# Mutating a minibinder against a RelE/StbE family toxin

The target is a type II toxin-antitoxin system mRNA interferase toxin of the RelE/StbE family, from Candidatus Woykebacteria.

Target sequence: MKIKEIAYTPTFKKAFQKLPKKIQLEAVNKEKIFRQDAFASELRTHKLKGKFKDYYSFSLAYSYRVVFRFLKQNQVLFVDCGDHSVYG

Starting binder, 94 residues: QLNKYKKKNNNDDGDDDYYYGDVWEDYKKVVVLASAILEKLEKARKEGRKLTKEEYEESLKALKEMAAIENKDDWQEKTLKELIKEVEELKGKQ

Folding the sequences together gives this model.
């Protein structure tokens, strides 16, 4: 699934600023892959359960992930990022 | 400041405090440039040496590119100042 547009919340920006610098670079690189195919195997994209229904996450590196949701066809909103403690 | 990042269109019904377009692209460019400098600094420190002439010149070019990017926030401005200091501290004899 190609992604045409990504929007980012203030929560995502604040969380991004707290990432280690090498993880920030990995996030930039993984976003390029995500734009080509949101479900590319290396991203390990999956739907979240429970209180985060309607949200997905994809892997950056180690235990770091990006949390996102779909807005409409081929448009997504990045809402948070961080290690596994971001979503429990 | 976050105000220039929000809202693409107030007439659309706005609860859109989202970052779009060239502002986030600039933010990502700063990340990439800073990472290139950090890699050179880390390599030189790990090897117990100063920057080579080529490493220093590439770092200066990246610093100038970072400084020219207008849509930086306070965190990225602080990072720029810190990297300028670190590059000059590791400047070898050129």
């Amino acid at each position: 699934m190609k992604i045409k547009e990504i929007a980012y919340t203030p929560t995502f920006k604040k969380a991004f600023q707290k990432l280690p610098k090498k993880i920030q670079l990995e996030a930039v690189n993984k976003e390029k892959i995500f734009r080509q195919d949101a479900f590319a195997s290396e991203l390990r994209t999956h739907k979240l359960k429970g209180k985060f229904k309607d949200y997905y996450s994809f892997s950056l590196a180690y235990s770091y992930r990006v949390v996102f949701r779909f807005l409409k066809q081929n448009q997504v909103l990045f809402v948070d990022c961080g290690d596994h403690s971001v979503y429990g | 400041q976050l105000n220039k990042y929000k809202k693409k269109n107030n007439n659309d019904d706005g609860d859109d405090d989202y970052y779009y377009g060239d502002v986030w692209e600039d933010y990502k460019k700063v990340v990439v440039l800073a990472s290139a400098i950090l890699e050179k600094l880390e390599k030189a420190r790990k090897e117990g040496r100063k920057l080579t002439k080529e490493e220093y010149e590439e770092s200066l070019k990246a610093l100038k590119e970072m400084a020219a990017i207008e849509n930086k926030d306070d965190w990225q401005e602080k990072t720029l100042k810190e990297l300028i200091k670190e590059v000059e501290e590791l400047k070898g004899k050129q």

Every structure and outcome here was computed, and none rests on a binding measurement.

## The first helix and the loop before it

The first mutant changed binder glutamate 25 to proline and glutamate 42 to alanine, both in the first helix. Glu25 had formed a salt bridge with target Arg35 while lying near the like-charged target Glu31, and Glu42 had no steady contact.

It ranked far lower than the starting design, and no reliable binding mode emerged. Proline removes the charge and lacks the backbone NH that helices use for hydrogen bonding, so it is the likelier cause, although it was not tested alone.

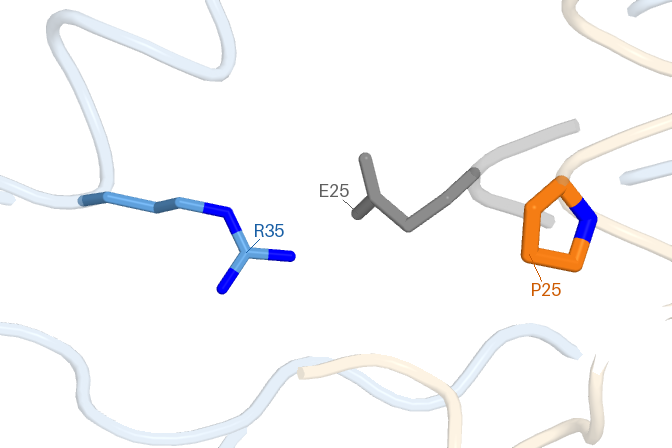
Glutamate 25 to proline, overlaid on the earlier pose near target Arg35, with the old side chain gray, the new one orange and target residues blue. Throughout, dashed lines are the polar contacts of just the one model drawn; a bond that most other predictions lack is treated as absent in the text.

Next, the binder's loop aspartate 15 was changed to glutamate, and helix leucine 38 to glutamate. Asp15 had made no lasting contact, while Leu38 lay against target Lys21.

This pair ranked higher and became the parent sequence. Glu15 reached target Thr9 and Pro10 and hydrogen bonded to Thr11, and Glu38 formed a salt bridge with target Lys21. Extra reach in the loop and an acid opposite a lysine could both have helped, and their shares cannot be separated.

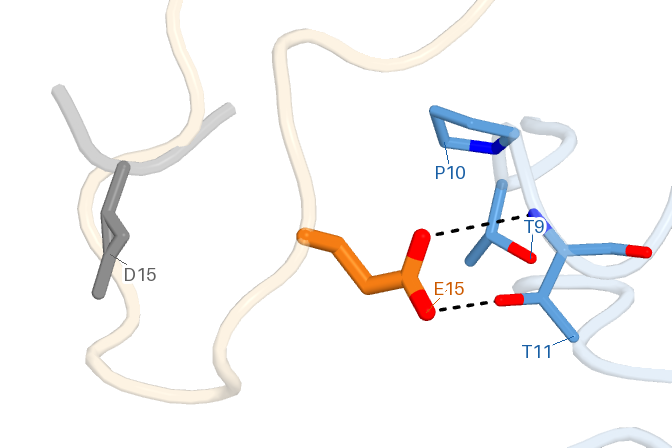
Aspartate 15 to glutamate beside target Thr9, Pro10 and Thr11, with the old binder overlaid on the new pose.

Another mutant combined tyrosine 19 to histidine with tyrosine 27 to glutamine. The binder's loop Tyr19 had shared a backbone hydrogen bond with target Tyr8 and covered Tyr8, Thr9, Pro10 and Lys13. Its helix Tyr27 had rested on target Lys13 and Phe16 and hydrogen bonded to Gln17.

The result ranked far below the parent sequence, with the binder's placement left uncertain. Both replacements are smaller and more polar, so too much packing surface was probably lost.

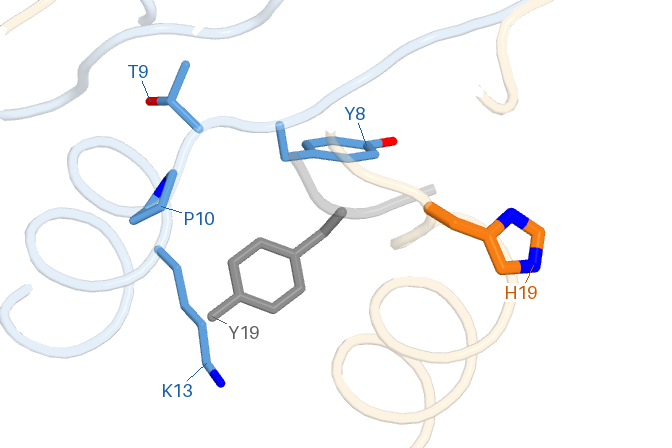
Tyrosine 19 to histidine with target Tyr8, Thr9, Pro10 and Lys13.

## Around target Lys13, Gln17 and Lys22

Binder aspartate 73, in the loop before the third helix, was mutated alone to glutamate. It had packed against target Lys13, formed a salt bridge with it and hydrogen bonded to target Gln17.

That one extra methylene ranked far lower. Glu73 kept the Lys13 contacts but lost the hydrogen bond. Elsewhere, binder Glu15 let go of target Thr9 and Thr11, binder Tyr18 left Thr9, and binder Leu2 settled on target Phe52 and Tyr55. The right charge was not sufficient here, perhaps because the longer acid unsettled the surrounding fit.

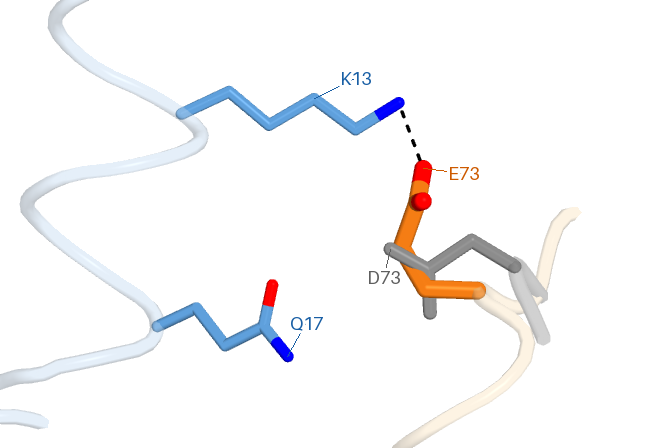
Aspartate 73 to glutamate near target Lys13 and Gln17.

The same aspartate 73 was then changed to glutamine, together with tryptophan 75 to tyrosine. Binder Trp75, in the third helix, had only grazed target Gln17.

The mutant ranked about level with the parent sequence and was not kept. In a shifted pose, Gln73 touched target Lys13 without a salt bridge, while Tyr75 packed on target Gln17 and hydrogen bonded to Gln24. Binder Tyr27 lost its contacts with target Phe16 and Gln17. Gains may have offset losses, and the result shows that neither the salt bridge nor the hydrogen bond of Asp73 was indispensable.

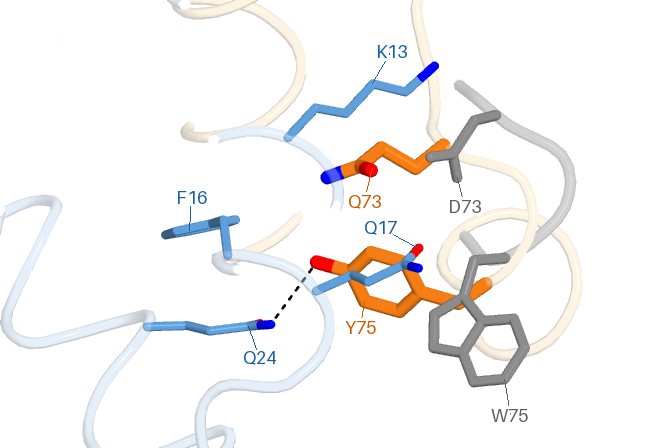
Aspartate 73 to glutamine and tryptophan 75 to tyrosine, with target Lys13, Phe16, Gln17 and Gln24.

Binder glutamate 42, which in this parent sequence formed a salt bridge with target Lys22, was changed to isoleucine.

It ranked lower. Ile42 found no stable partner, and the hydrogen bond from binder Tyr27 to target Gln17 also disappeared. The simplest reading is that a useful charge pair was given up for nothing.

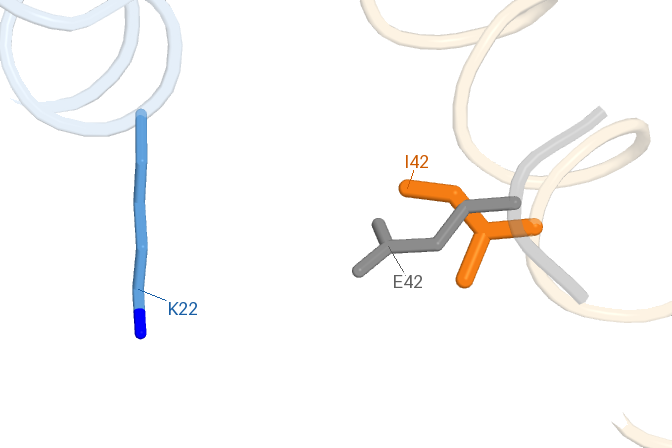
Glutamate 42 to isoleucine near target Lys22.

## The tyrosine loop and the start of the first helix

Glutamate 42 to isoleucine was then paired with tyrosine 19 to phenylalanine, which takes the hydroxyl off the binder ring lying over target Tyr8 to Pro10 and Lys13.

Together they ranked far lower, and the prediction no longer settled on a trustworthy complex. Since Ile42 alone had cost less, the missing hydroxyl probably added to the damage. The contacts do not explain why, because the hydrogen bond of Tyr19 ran through its backbone.

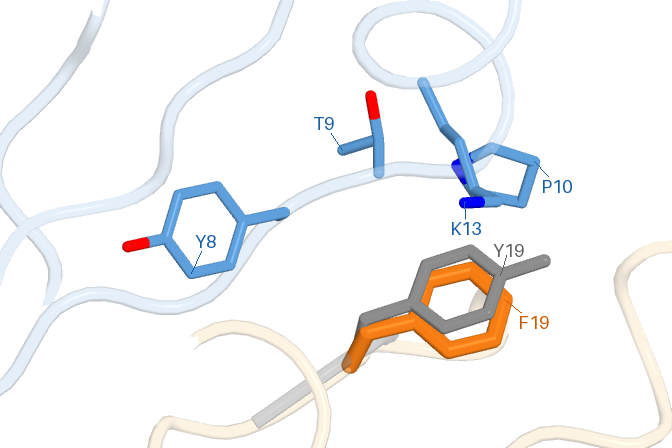
Tyrosine 19 to phenylalanine with target Tyr8, Thr9, Pro10 and Lys13.

Binder aspartate 17 to alanine came with glutamate 25 to tryptophan. Loop Asp17 had just brushed target Pro10, whereas Glu25 held the salt bridge to target Arg35.

Here the design ranked far lower, without a dependable docking position. Proline and tryptophan share little except that both remove the acid, which suggests that the Arg35 pairing mattered. Each came with a second mutation, however.

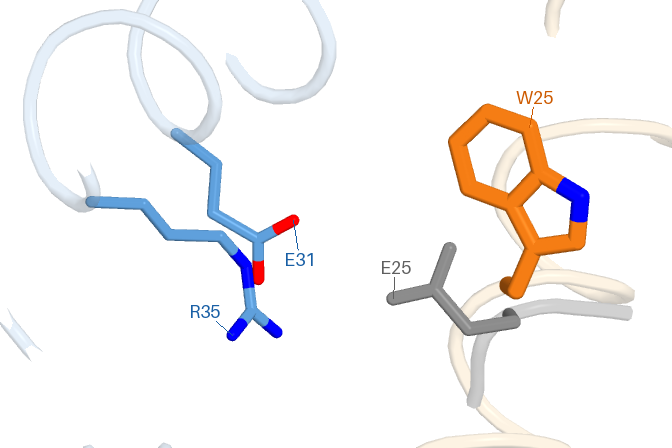
Glutamate 25 to tryptophan near target Glu31 and Arg35.

Within the binder's first helix, valine 23 was changed to glycine and tyrosine 27 to methionine. Val23 had no regular contact, and Tyr27 had touched target Lys13, Phe16 and Gln17.

This mutant ranked higher and took over as the parent sequence. Met27 packed against target Tyr8 and Lys13, and Gly23 came lightly against Tyr8. Binder Trp24 gained contact with target Glu31, and binder Tyr18 with target Leu71. Binder Glu15 traded target Thr9 and Thr11 for a salt bridge with Arg69, while binder Tyr19 lost target Lys13. A flexible nonpolar side chain and a smaller neighbor may have let the helix seat better, but neither mutation was isolated.

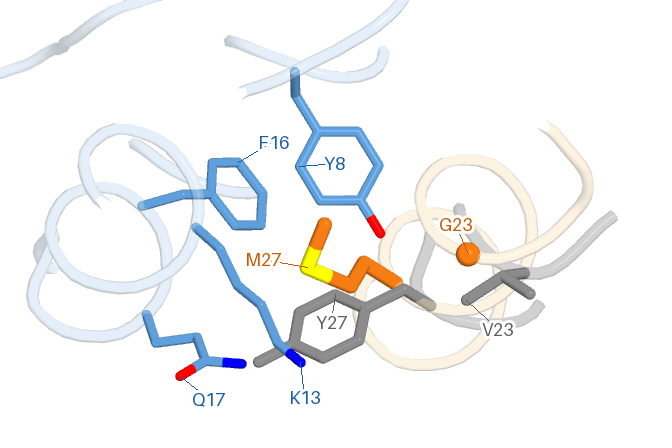
Tyrosine 27 to methionine and valine 23 to glycine, with target Tyr8, Lys13, Phe16 and Gln17.

## The helix face and the acidic loop

Binder valine 31 to isoleucine was tried with glutamate 38 to valine. Val31 had nestled among target Phe16, Gln24, Leu25 and Val28, and Glu38 had paired with target Lys21.

The combination ranked far lower. Ile31 touched the same residues, but Val38 made no steady contact. Binder Trp24 also lost target Phe78, and binder Met27 lost target Tyr8. The broken salt bridge is a plausible cause, as is the larger isoleucine nudging the helix outward.

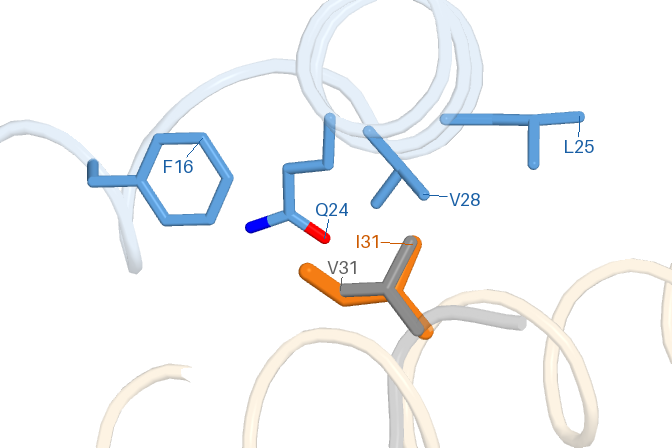
Valine 31 to isoleucine among target Phe16, Gln24, Leu25 and Val28.

In the binder's long loop, aspartate 13, a salt bridge partner of target Arg69, was lengthened to glutamate.

The ranking was essentially unchanged, so the parent sequence stayed. Glu13 had no persistent contact, which suggests that this bridge contributed little.

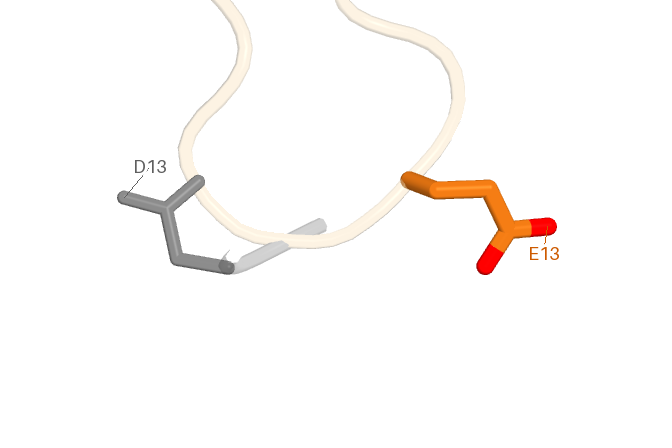
Aspartate 13 to glutamate, with the old binder overlaid on the new pose and no target residue close enough to draw.

Lysine 7 to leucine and aspartate 17 to leucine followed in the same loop. Lys7 had not engaged the target, and Asp17 had skimmed target Thr9 and Pro10.

This version ranked lower. Leu7 remained unengaged and Leu17 only grazed target Pro10. Contacts were lost between binder Glu15 and target Arg69, binder Tyr18 and target Leu71, and binder Met27 and target Lys13. Leucines with little to bury against may have disturbed this polar loop.

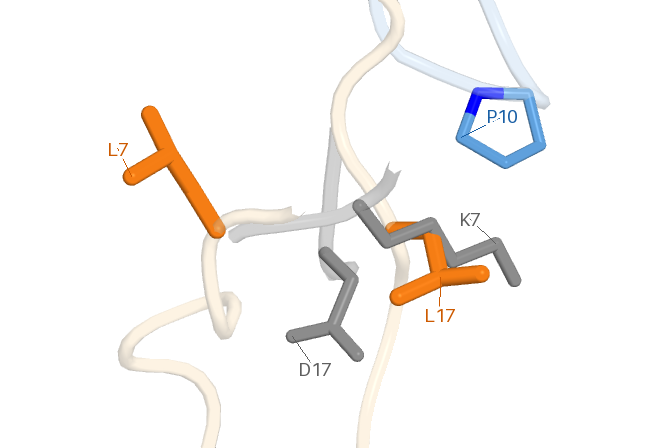
Aspartate 17 to leucine and lysine 7 to leucine, with target Pro10.

Binder glutamate 15 to leucine was combined with valine 31 to threonine. Glu15 had hydrogen bonded to target Tyr55 and paired with Arg69, and Val31 occupied the patch beside target Phe16.

The parent sequence held, as the mutant ranked lower. Leu15 kept only packing against target Tyr55, and Thr31 lost target Phe16 while retaining its other neighbors. Either mismatch could be responsible: a hydrocarbon where an acid had polar partners, or a hydroxyl in a largely nonpolar patch.

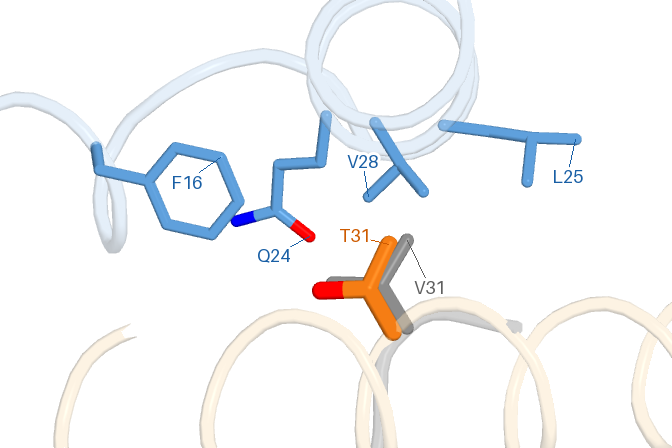
Valine 31 to threonine among target Phe16, Gln24, Leu25 and Val28.

## Where the first and third helices meet the target

Binder lysine 28 was mutated to asparagine and tryptophan 75 to glutamine. Lys28 had lain along target Val28 and Glu31 and formed a salt bridge with Glu31, despite the nearby positive Arg35. Trp75 had rested on target Gln17.

These mutations ranked far lower and left no convincing bound arrangement. Asparagine lacks the reach and charge of lysine and suits helices poorly, while glutamine gives up the aromatic ring. Both changes may have contributed.

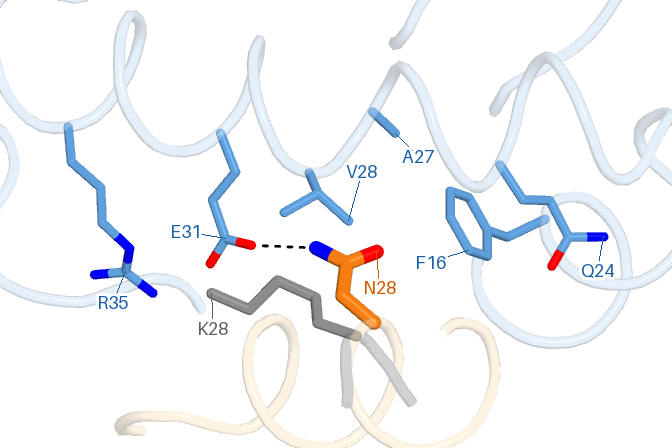
Lysine 28 to asparagine with target Phe16, Gln24, Ala27, Val28, Glu31 and Arg35.

Glutamine 76, a residue of the binder's third helix with no steady target contact, was changed to methionine.

It ranked higher, giving a new parent sequence. Met76 made no steady contact either, but binder Met27 gained packing on target Gln17. The effect was presumably indirect, perhaps through packing within the binder, and the contacts do not establish a mechanism.

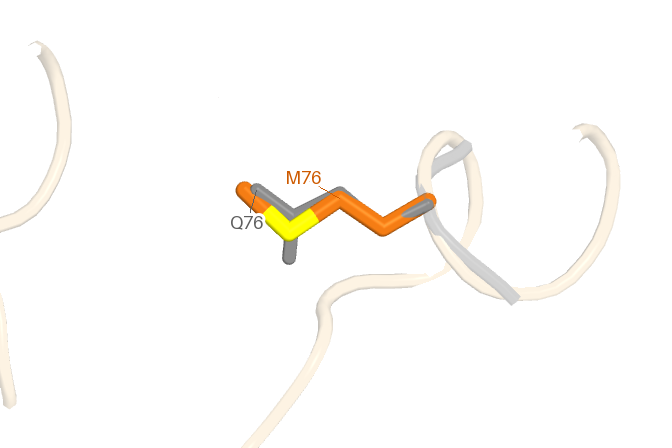
Glutamine 76 to methionine, with no target residue close enough to draw.

Binder glutamate 38 to phenylalanine was joined by aspartate 73 to alanine. These acids had paired with target Lys21 and Lys13 respectively, and Asp73 had also bonded to target Gln17.

The double mutant ranked far lower. Phe38 still lay against Lys21, but Ala73 lost contact and the pose moved. Binder Trp24 left target Glu31 and Phe78, and binder Met27 left target Tyr8. New contacts from Trp24 to Tyr8 and from binder Trp75 to target Gln24 did not make up for this. Removing both charge pairs at once probably loosened the helix's positioning.

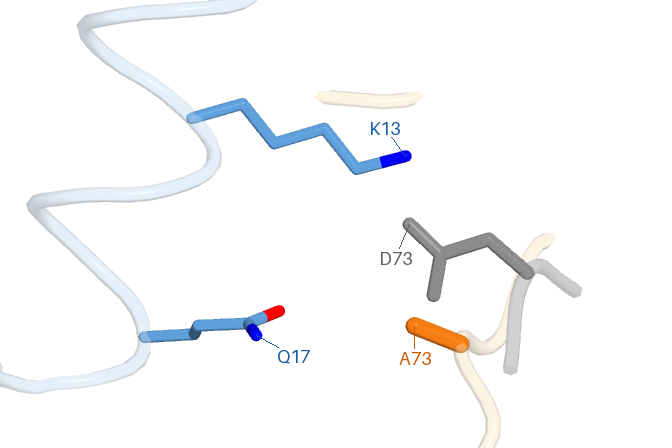
Aspartate 73 to alanine near target Lys13 and Gln17.

Binder methionine 27, which now packed against target Tyr8, Lys13, Phe16 and Gln17, was changed to lysine.

On its own, this mutation ranked far lower. Lys27 kept target Phe16 and hydrogen bonded to Gln17, but lost Tyr8 and Lys13. The pose shifted, and binder Trp24 left target Phe78 while gaining hydrogen bonds to Tyr8 and Glu31. A positive charge probably fits badly between aromatic rings and beside target Lys13. The earlier glutamine mutant is also consistent with a need for nonpolar surface here.

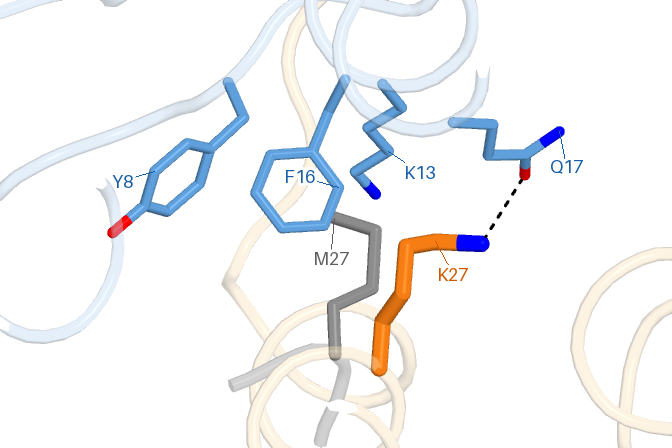
Methionine 27 to lysine with target Tyr8, Lys13, Phe16 and Gln17.

## What the predictions favor

The best design carried aspartate 15 to glutamate, valine 23 to glycine, tyrosine 27 to methionine, leucine 38 to glutamate and glutamine 76 to methionine. It ranked far higher than the start, and its interface was predicted with confidence.

Final sequence: QLNKYKKKNNNDDGEDDYYYGDGWEDMKKVVVLASAIEEKLEKARKEGRKLTKEEYEESLKALKEMAAIENKDDWMEKTLKELIKEVEELKGKQ

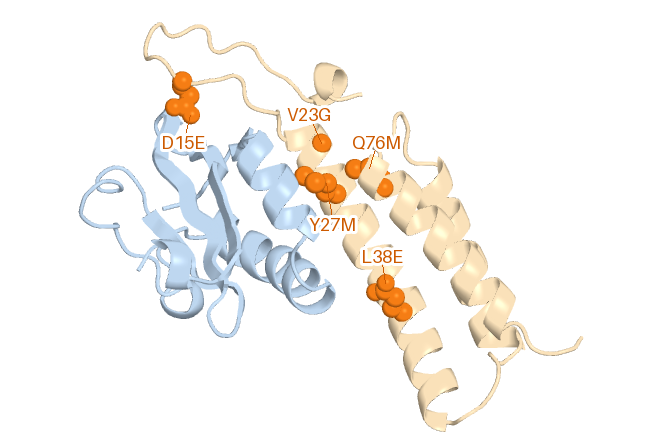
The final complex, with the target pale blue, the binder pale orange and side chains that differ from the start as orange spheres.

The predictions favor a nonpolar core on the binder's first helix. Trp24, which was never mutated, covered target Ile6, Tyr8, Phe12, Phe16, Glu31 and Phe78. Beside it, the preferred residues were a flexible, uncharged methionine at 27 and a compact valine at 31. Binder Tyr18, Tyr19 and Tyr20 lay along the target strand, with Tyr19 making a backbone hydrogen bond to target Tyr8, and binder Trp75 supplied a ring against target Gln17.

Around that core, the predictions favor complementary charges: binder Glu25 with target Arg35, Lys28 with target Glu31, Glu38 with target Lys21, and the short Asp73 with target Lys13. Glutamates at binder positions 15 and 42 also appeared in the higher-ranked designs, although neither held a steady contact in the final model. Methionine was preferred at 76, away from direct contact.

The clearest things to avoid, from single mutations, are lysine at 27, glutamate at 73 and isoleucine at 42. Paired mutations argue more tentatively against replacing Tyr19 or Val31, removing the charges at 25, 28 or 38, and putting leucines into the polar loop.